The target is an ABM domain-containing protein from Bacteroidota.

Target sequence: MITIVAKFIVHKGQESAFLKLIEELGEASRAEDGNIEYVLHKKVDDPSTYCLIEKWKDQAAIDFHNNTPHFTGTVPKIVELAEVSIDLYEPV

Starting minibinder sequence: MTREEARAELIQRVRTVQNAPPPLREELGRQIARFAERALAEGALSPRAERAFRRFDPADLEDEAKMRRVSRELLRALQ

In silico complex, binder last:
Amino acid sequence: MITIVAKFIVHKGQESAFLKLIEELGEASRAEDGNIEYVLHKKVDDPSTYCLIEKWKDQAAIDFHNNTPHFTGTVPKIVELAEVSIDLYEPV
Amino acid sequence: MTREEARAELIQRVRTVQNAPPPLREELGRQIARFAERALAEGALSPRAERAFRRFDPADLEDEAKMRRVSRELLRALQ
Repeated sequence: MITIVAKFIVHKGQESAFLKLIEELGEASRAEDGNIEYVLHKKVDDPSTYCLIEKWKDQAAIDFHNNTPHFTGTVPKIVELAEVSIDLYEPV
Repeated sequence: MTREEARAELIQRVRTVQNAPPPLREELGRQIARFAERALAEGALSPRAERAFRRFDPADLEDEAKMRRVSRELLRALQ
């Protein structure tokens, strides 16, 4: 299992566009066989900051996900709307 | 911003490029370049970091081998 933590600091005025794209991406991503979890979180004290917590079965599941139409068609648009950081984690 | 704040932020952004799928790398690299320009304008980069980030071209991140070499060089300059 691999956990991806993606933090987004959404550009001023882009929150609605960001949320729409993430909702579409999330619906499709959760339907993938290799997806265990895909949940967007809003930072409690900062309305422009979000954290997406993803859990995937393995690296092959992530590689498959990165080549889906819902990823390739959507994620580049999301990156233009926010400052992004991506960290990967494994179980201890 | 302080020098340590800029360093920590740039390390995080470069590591994000290393973790990102290839199609995202150039846009993430442009975000690095913009942040580095702000840090430079505020006097928040060491001379070594300044030289490294002035040479940095986001287009170099598209190729996997070049991305690994460039990102490693940027991280070393931030040490």

All structures and binding outcomes here are computational predictions, and none has been measured.

## Variant 1: E27A

The E27A variant is predicted to bind about as well as the starting design, which serves as the first reference. Binder E27, on helix 2, rests against V79 in a target helix, and alanine still reaches that valine. This suggests that the carboxylate adds little to the contact. The reference keeps E27.

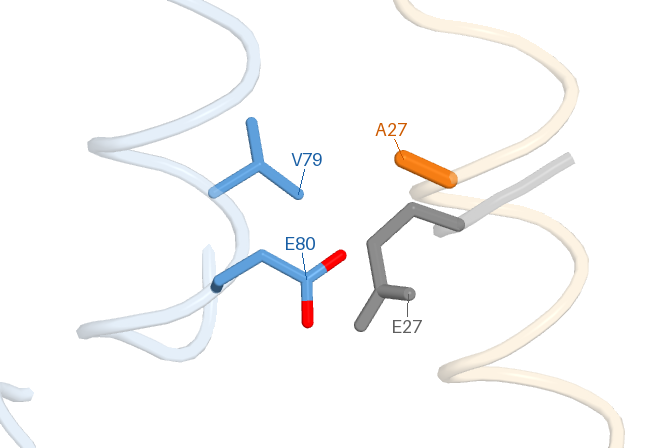
E27A beside target V79 and E80, with the old side chain in gray, the new one in orange and target residues in blue. Dashes in these pictures mark polar contacts in a single prediction; some don't hold up in repeat predictions, and the text doesn't count them.

## Variant 2: T16A

Against the reference, T16A is expected to lose on binding by a wide margin. Binder T16, on helix 1, lies against target strand residues S85 and I86 and hydrogen bonds to the I86 backbone. With alanine, the complex cannot be modelled reliably. Alanine has neither the hydroxyl nor the branched shape of threonine, so it may remove an anchor that positions the binder.

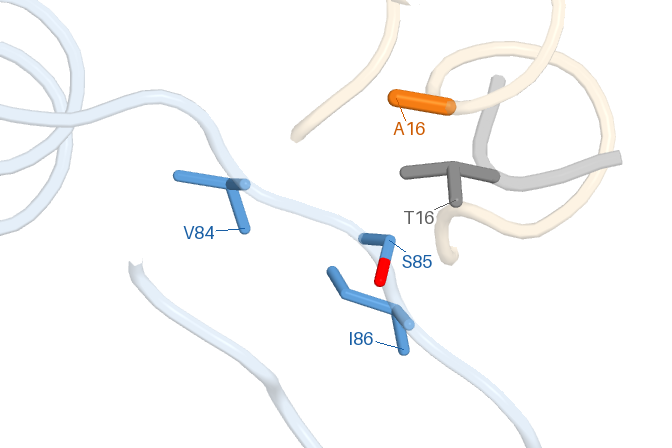
T16A with target V84, S85 and I86.

## Variant 3: R13H

Following R13H, predicted binding is essentially unaltered. Binder R13, on helix 1, forms a salt bridge with target E83, whereas the shorter, mostly neutral histidine only grazes that glutamate. The ion pair therefore seems dispensable, as is common for charges that water can solvate instead. R13 stays.

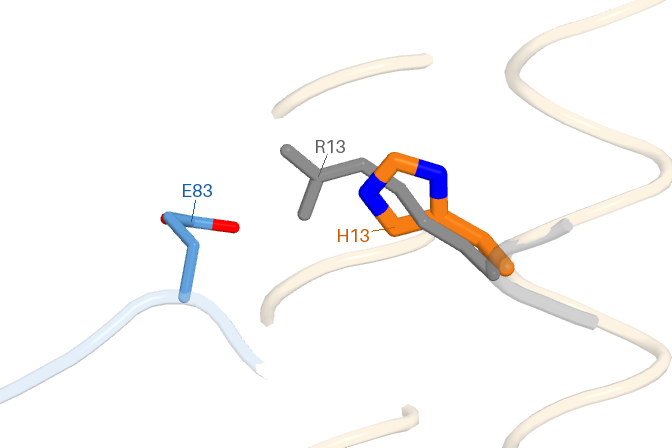
R13H with target E83.

## Variant 4: E27K

Consider E27K, which tends to leave predicted binding alone. Lysine keeps the contact that glutamate makes with target V79, extends to target P76 and forms a salt bridge with target E80. Those additions bring no clear benefit, perhaps because desolvating and ordering a flexible, charged side chain costs about what it earns. The mutation is not kept.

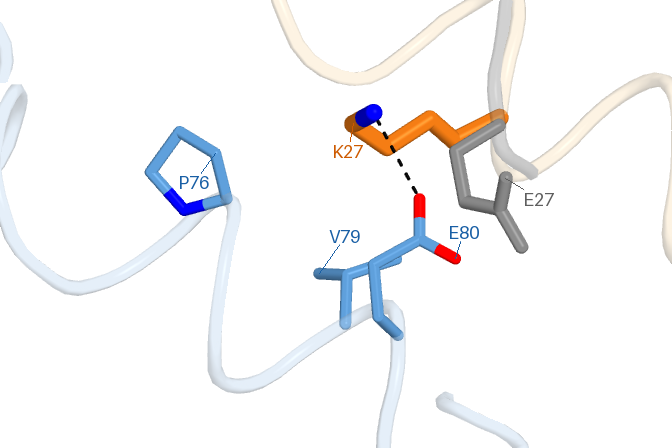
E27K with target P76, V79 and E80.

## Variant 5: Q31H

The Q31H variant is expected to bind roughly as well as the reference. Binder Q31, on helix 2, hydrogen bonds to the backbone of target V79 and A82 and leans on target E83. Histidine trades all of this for simple contact with V79. The contacts alone do not explain why the exchange costs so little, and Q31 remains.

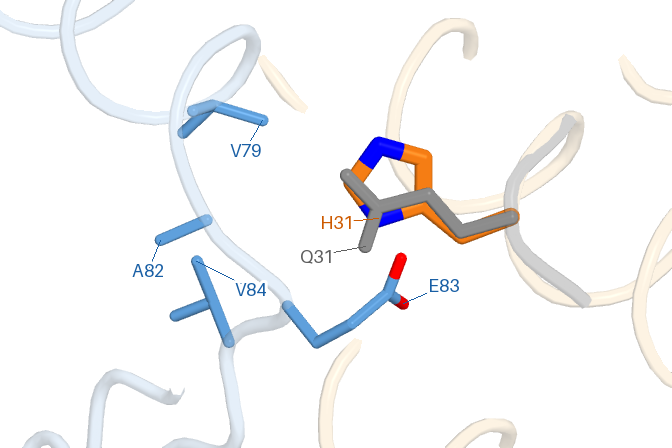
Q31H with target V79, A82, E83 and V84.

## Variant 6: P23L

Against the reference, P23L wins on predicted binding. Binder P23, early in helix 2, has no consistent contact with the target, while leucine reaches F71, T72 and P76 on the target's helical surface. Covering this largely nonpolar patch is a plausible source of the gain, although removing proline could also affect the local backbone. The P23L design becomes the reference.

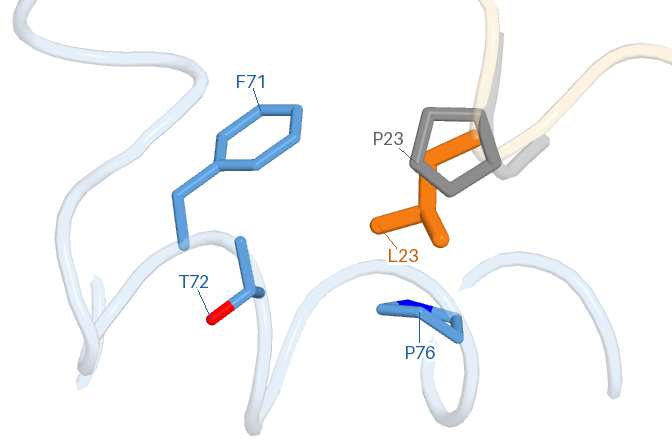
P23L with target F71, T72 and P76.

## Variant 7: Q31Y

Following Q31Y, predicted binding is reduced. Glutamine's hydrogen bonds to the backbone of target V79 and A82 give way to a tyrosine that lies against target E83 and hydrogen bonds to it. Binder E9 also ends up close to the like-charged E83. That repulsion, or an awkward fit of the large ring, may account for the loss.

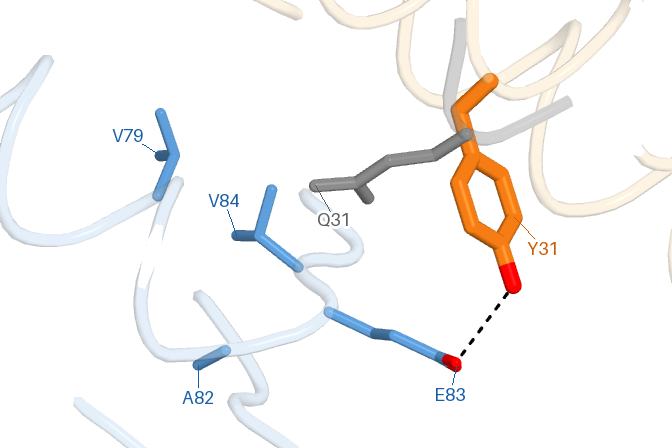
Q31Y with target V79, A82, E83 and V84.

## Variant 8: L24E

Consider L24E, which is predicted to worsen binding sharply. Binder L24, on helix 2, sits against target V75 and V79. Glutamate touches the same valines, and binder L28 even gains contact with V79. The likely problem is chemistry: a carboxylate pressed against hydrophobic side chains gives up water and gets no polar partner in return.

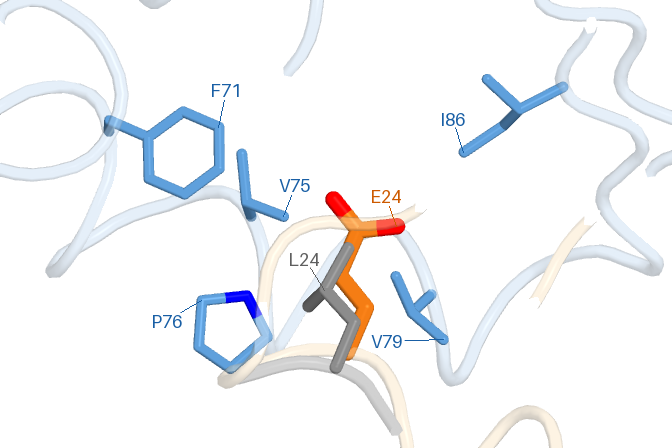
L24E with target F71, V75, P76, V79 and I86.

## Variant 9: T16L

The T16L variant is predicted to bind far less avidly than the reference. Threonine fits against target S85 and I86 and bonds to the I86 backbone, but leucine, like alanine, yields no trustworthy binding geometry. Since both a smaller and a larger nonpolar residue fare badly, the site probably depends on threonine's hydroxyl, its compact shape, or both.

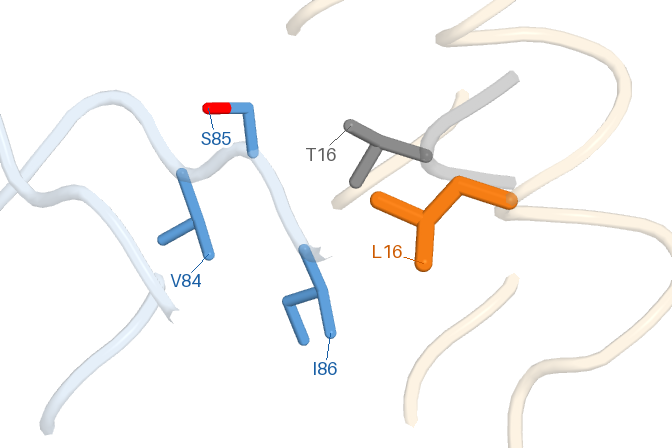
T16L with target V84, S85 and I86.

## Variant 10: L24W

Against the reference, L24W loses on computed binding. Tryptophan keeps leucine's contacts with target V75 and V79 and also reaches target F8, F71, V84 and I86. Meanwhile, binder L23 loses touch with target P76. The indole suits this hydrophobic area better than glutamate does, it seems, but its bulk may disturb the neighboring fit. L24 stays.

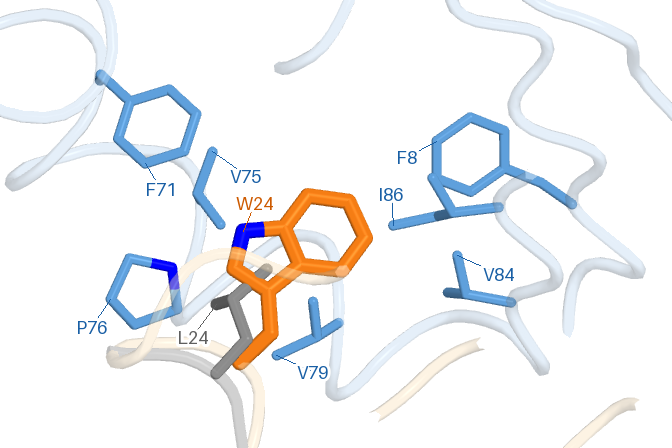
L24W with target F8, F71, V75, P76, V79, V84 and I86.

## Variant 11: Q31S

Following Q31S, modelled binding is about the same. Serine lacks glutamine's hydrogen bonds to the backbone of target V79 and A82, and bonds to target E83 instead. Together with the histidine result, this suggests that other modestly sized polar residues can serve here. With no clear gain, the reference still carries only P23L.

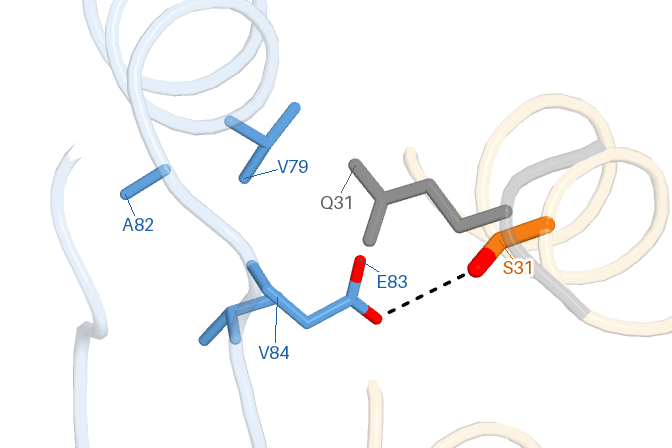
Q31S with target V79, A82, E83 and V84.

## Variant 12: E27M

Consider E27M, which tends to improve predicted binding. Where glutamate meets only target V79, methionine spans P76 and V79. Elsewhere, binder Q12 gains a hydrogen bond to target D87, and binder Q31 gains one to the backbone of target V84.

Lysine also reaches P76 yet only ties, albeit without L23 present, so reach alone is probably insufficient. A long, uncharged side chain may be the better match for proline and valine, and the new hydrogen bonds may contribute. The reference is now P23L+E27M.

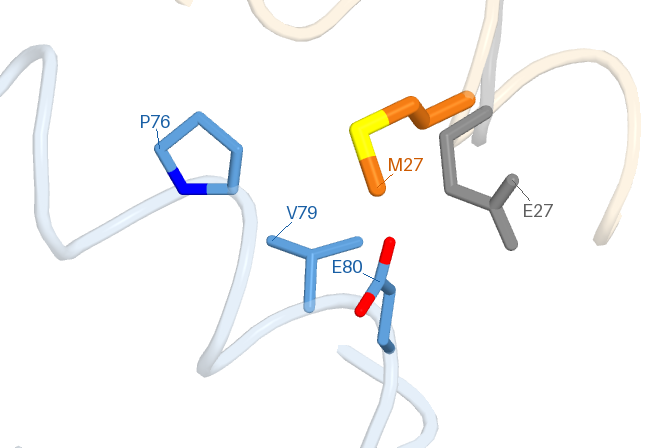
E27M with target P76, V79 and E80.

## Variant 13: R25W

The R25W variant is predicted to bind more avidly than the reference. Binder position 25 is on helix 2, but neither arginine nor tryptophan makes a lasting contact with the target, so the contacts do not explain the gain. An effect on the binder's own packing is possible, though speculative. The mutation is kept, making the reference P23L+R25W+E27M.

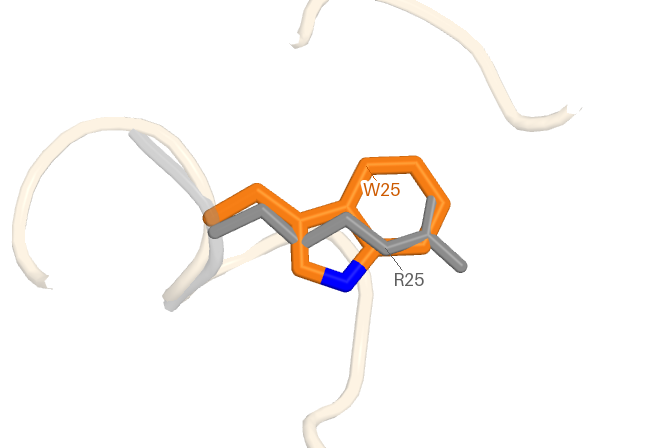
R25W, with no target residue near enough to be drawn.

## Variant 14: I11V

Against the reference, I11V is expected to tie on binding. Binder I11, on helix 1, has no persistent target contact, and neither does valine. The mutation trims one carbon while preserving a branched hydrophobic side chain, which the binder appears to tolerate. I11 is retained.

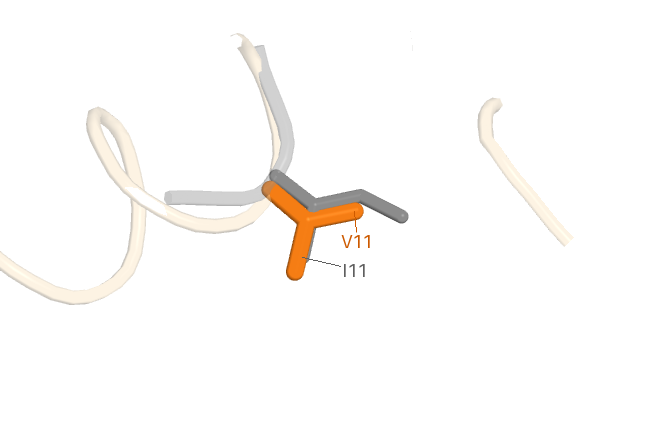
I11V, with no target residue near enough to be drawn.

## Variant 15: L40I

Following L40I, predicted binding is largely unchanged. Binder position 40 lies farther along helix 2 and does not consistently engage the target with either residue. Isoleucine has the same size and similar hydrophobicity, so a neutral result is reasonable. The reference keeps L40.

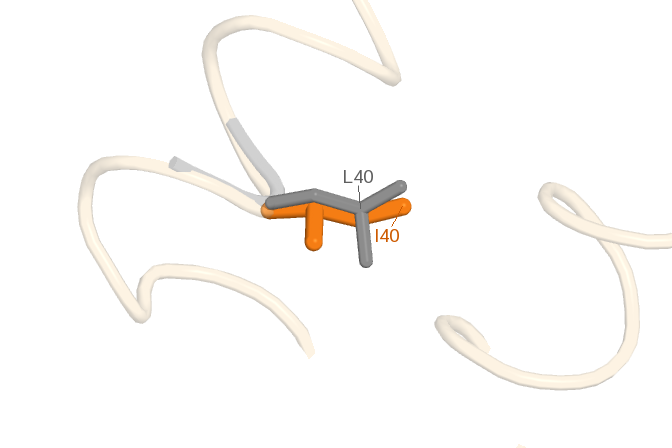
L40I, with no target residue near enough to be drawn.

## Variant 16: L28P

Consider L28P, which is expected to worsen binding greatly. Binder L28 only brushes target V79 and V84, and proline keeps just the faint V84 contact. The larger changes involve its neighbors: binder L24 and M27 both lose target P76, and binder Q31 loses its hydrogen bond to the backbone of target V79. Proline cannot donate a helical backbone hydrogen bond, so it probably distorts helix 2 and misaligns the side chains along it.

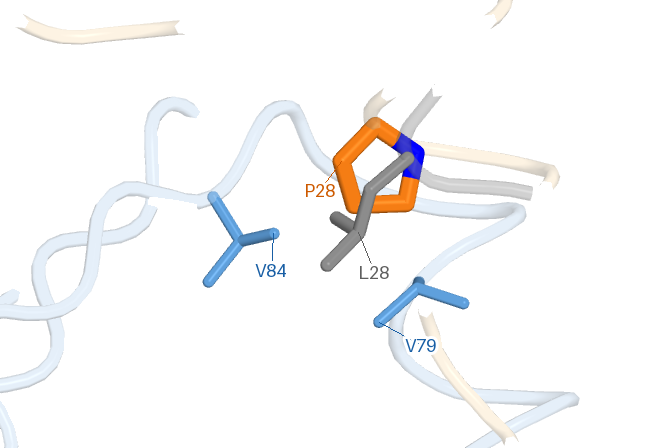
L28P with target V79 and V84.

## Variant 17: L23Y

The L23Y variant is predicted to bind much less avidly than the reference. Binder L23 here contacts target T72 and P76. Tyrosine keeps both, adds target F71 and hydrogen bonds to the backbone of target N66. Binder E9 also gains a salt bridge with target K7, while binder Q12 and R13 settle against target D87 and E83, respectively.

However, binder N19 loses both its packing against target I86 and its hydrogen bond to that residue's backbone. One reading is that the larger ring shifts the binder, sacrificing a hold on the strand that is worth more than all the additions.

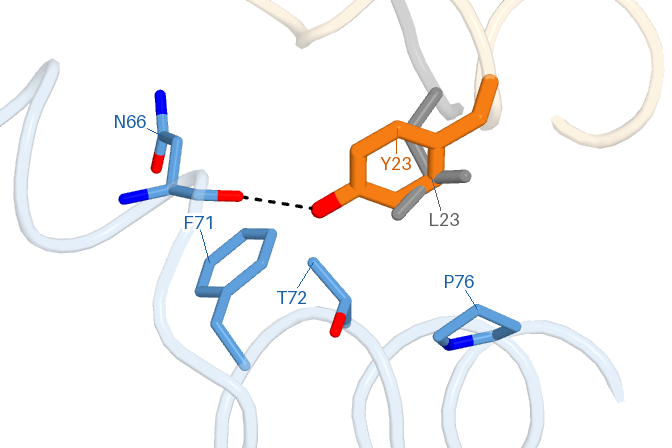
L23Y with target N66, F71, T72 and P76.

## Variant 18: Q31M

Against the reference, Q31M loses on modelled binding. In this background, binder Q31 hydrogen bonds to the backbone of target V79, A82 and V84 and rests on target E83. Methionine contacts only V79, and the salt bridge from binder R34 to E83 also disappears. Since histidine and serine tie in earlier backgrounds while tyrosine and methionine lose, the site seems to prefer polar side chains without much hydrophobic bulk.

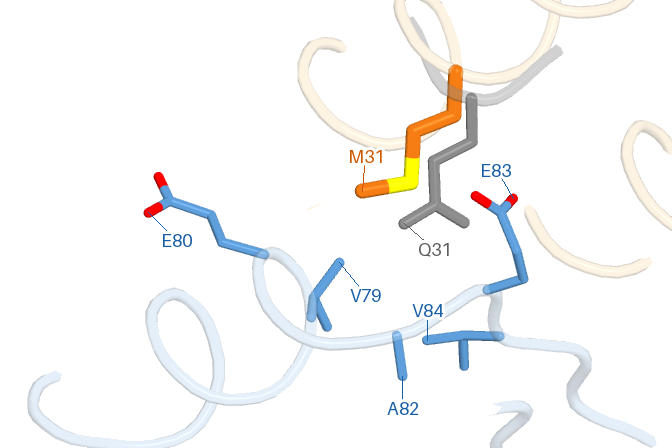
Q31M with target V79, E80, A82, E83 and V84.

## The final design

The best design overall is P23L+R25W+E27M. It is predicted to bind far better than the starting design, and its interface is modelled with confidence.

Final sequence: MTREEARAELIQRVRTVQNAPPLLWEMLGRQIARFAERALAEGALSPRAERAFRRFDPADLEDEAKMRRVSRELLRALQ

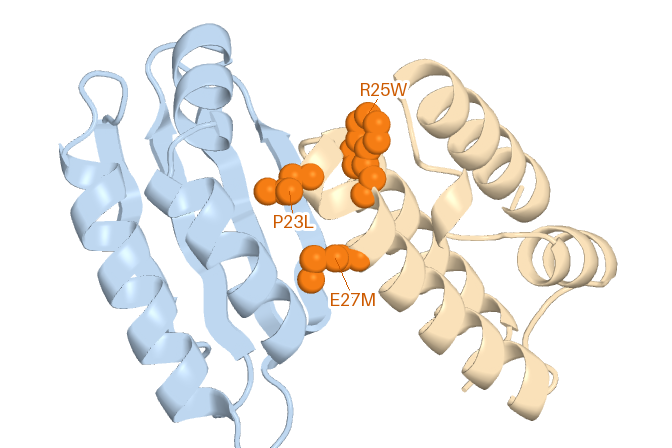
The whole final complex, with the target in pale blue, the binder in pale orange and the side chains from P23L+R25W+E27M as orange spheres.

## What the target wants from a binder

Along the target strand, the predictions favor polar side chains that hydrogen bond to the backbone. Binder T16 and N19 both do this at target I86. The case for threonine at 16 is strong, while the case for N19 is indirect because it is never mutated. Binder Q31 bonds to the backbone where the target helix leads into the strand, and histidine or serine also appears acceptable there.

On the target's helical surface, from F71 to V79, the predictions favor medium-sized hydrophobic residues: leucine at binder positions 23 and 24, and methionine at 27. Tryptophan at binder position 25 is favored too, for reasons the interface does not reveal. Salt bridges seem secondary, since removing the one from binder R13 or adding one from binder K27 changes little.

The predictions argue against nonpolar replacements for binder T16, a negative charge at 24, large aromatic rings at 23 or 24, tyrosine or methionine at 31, and proline within helix 2 at 28. They favor new contacts that match the local chemistry and leave the existing anchors in place.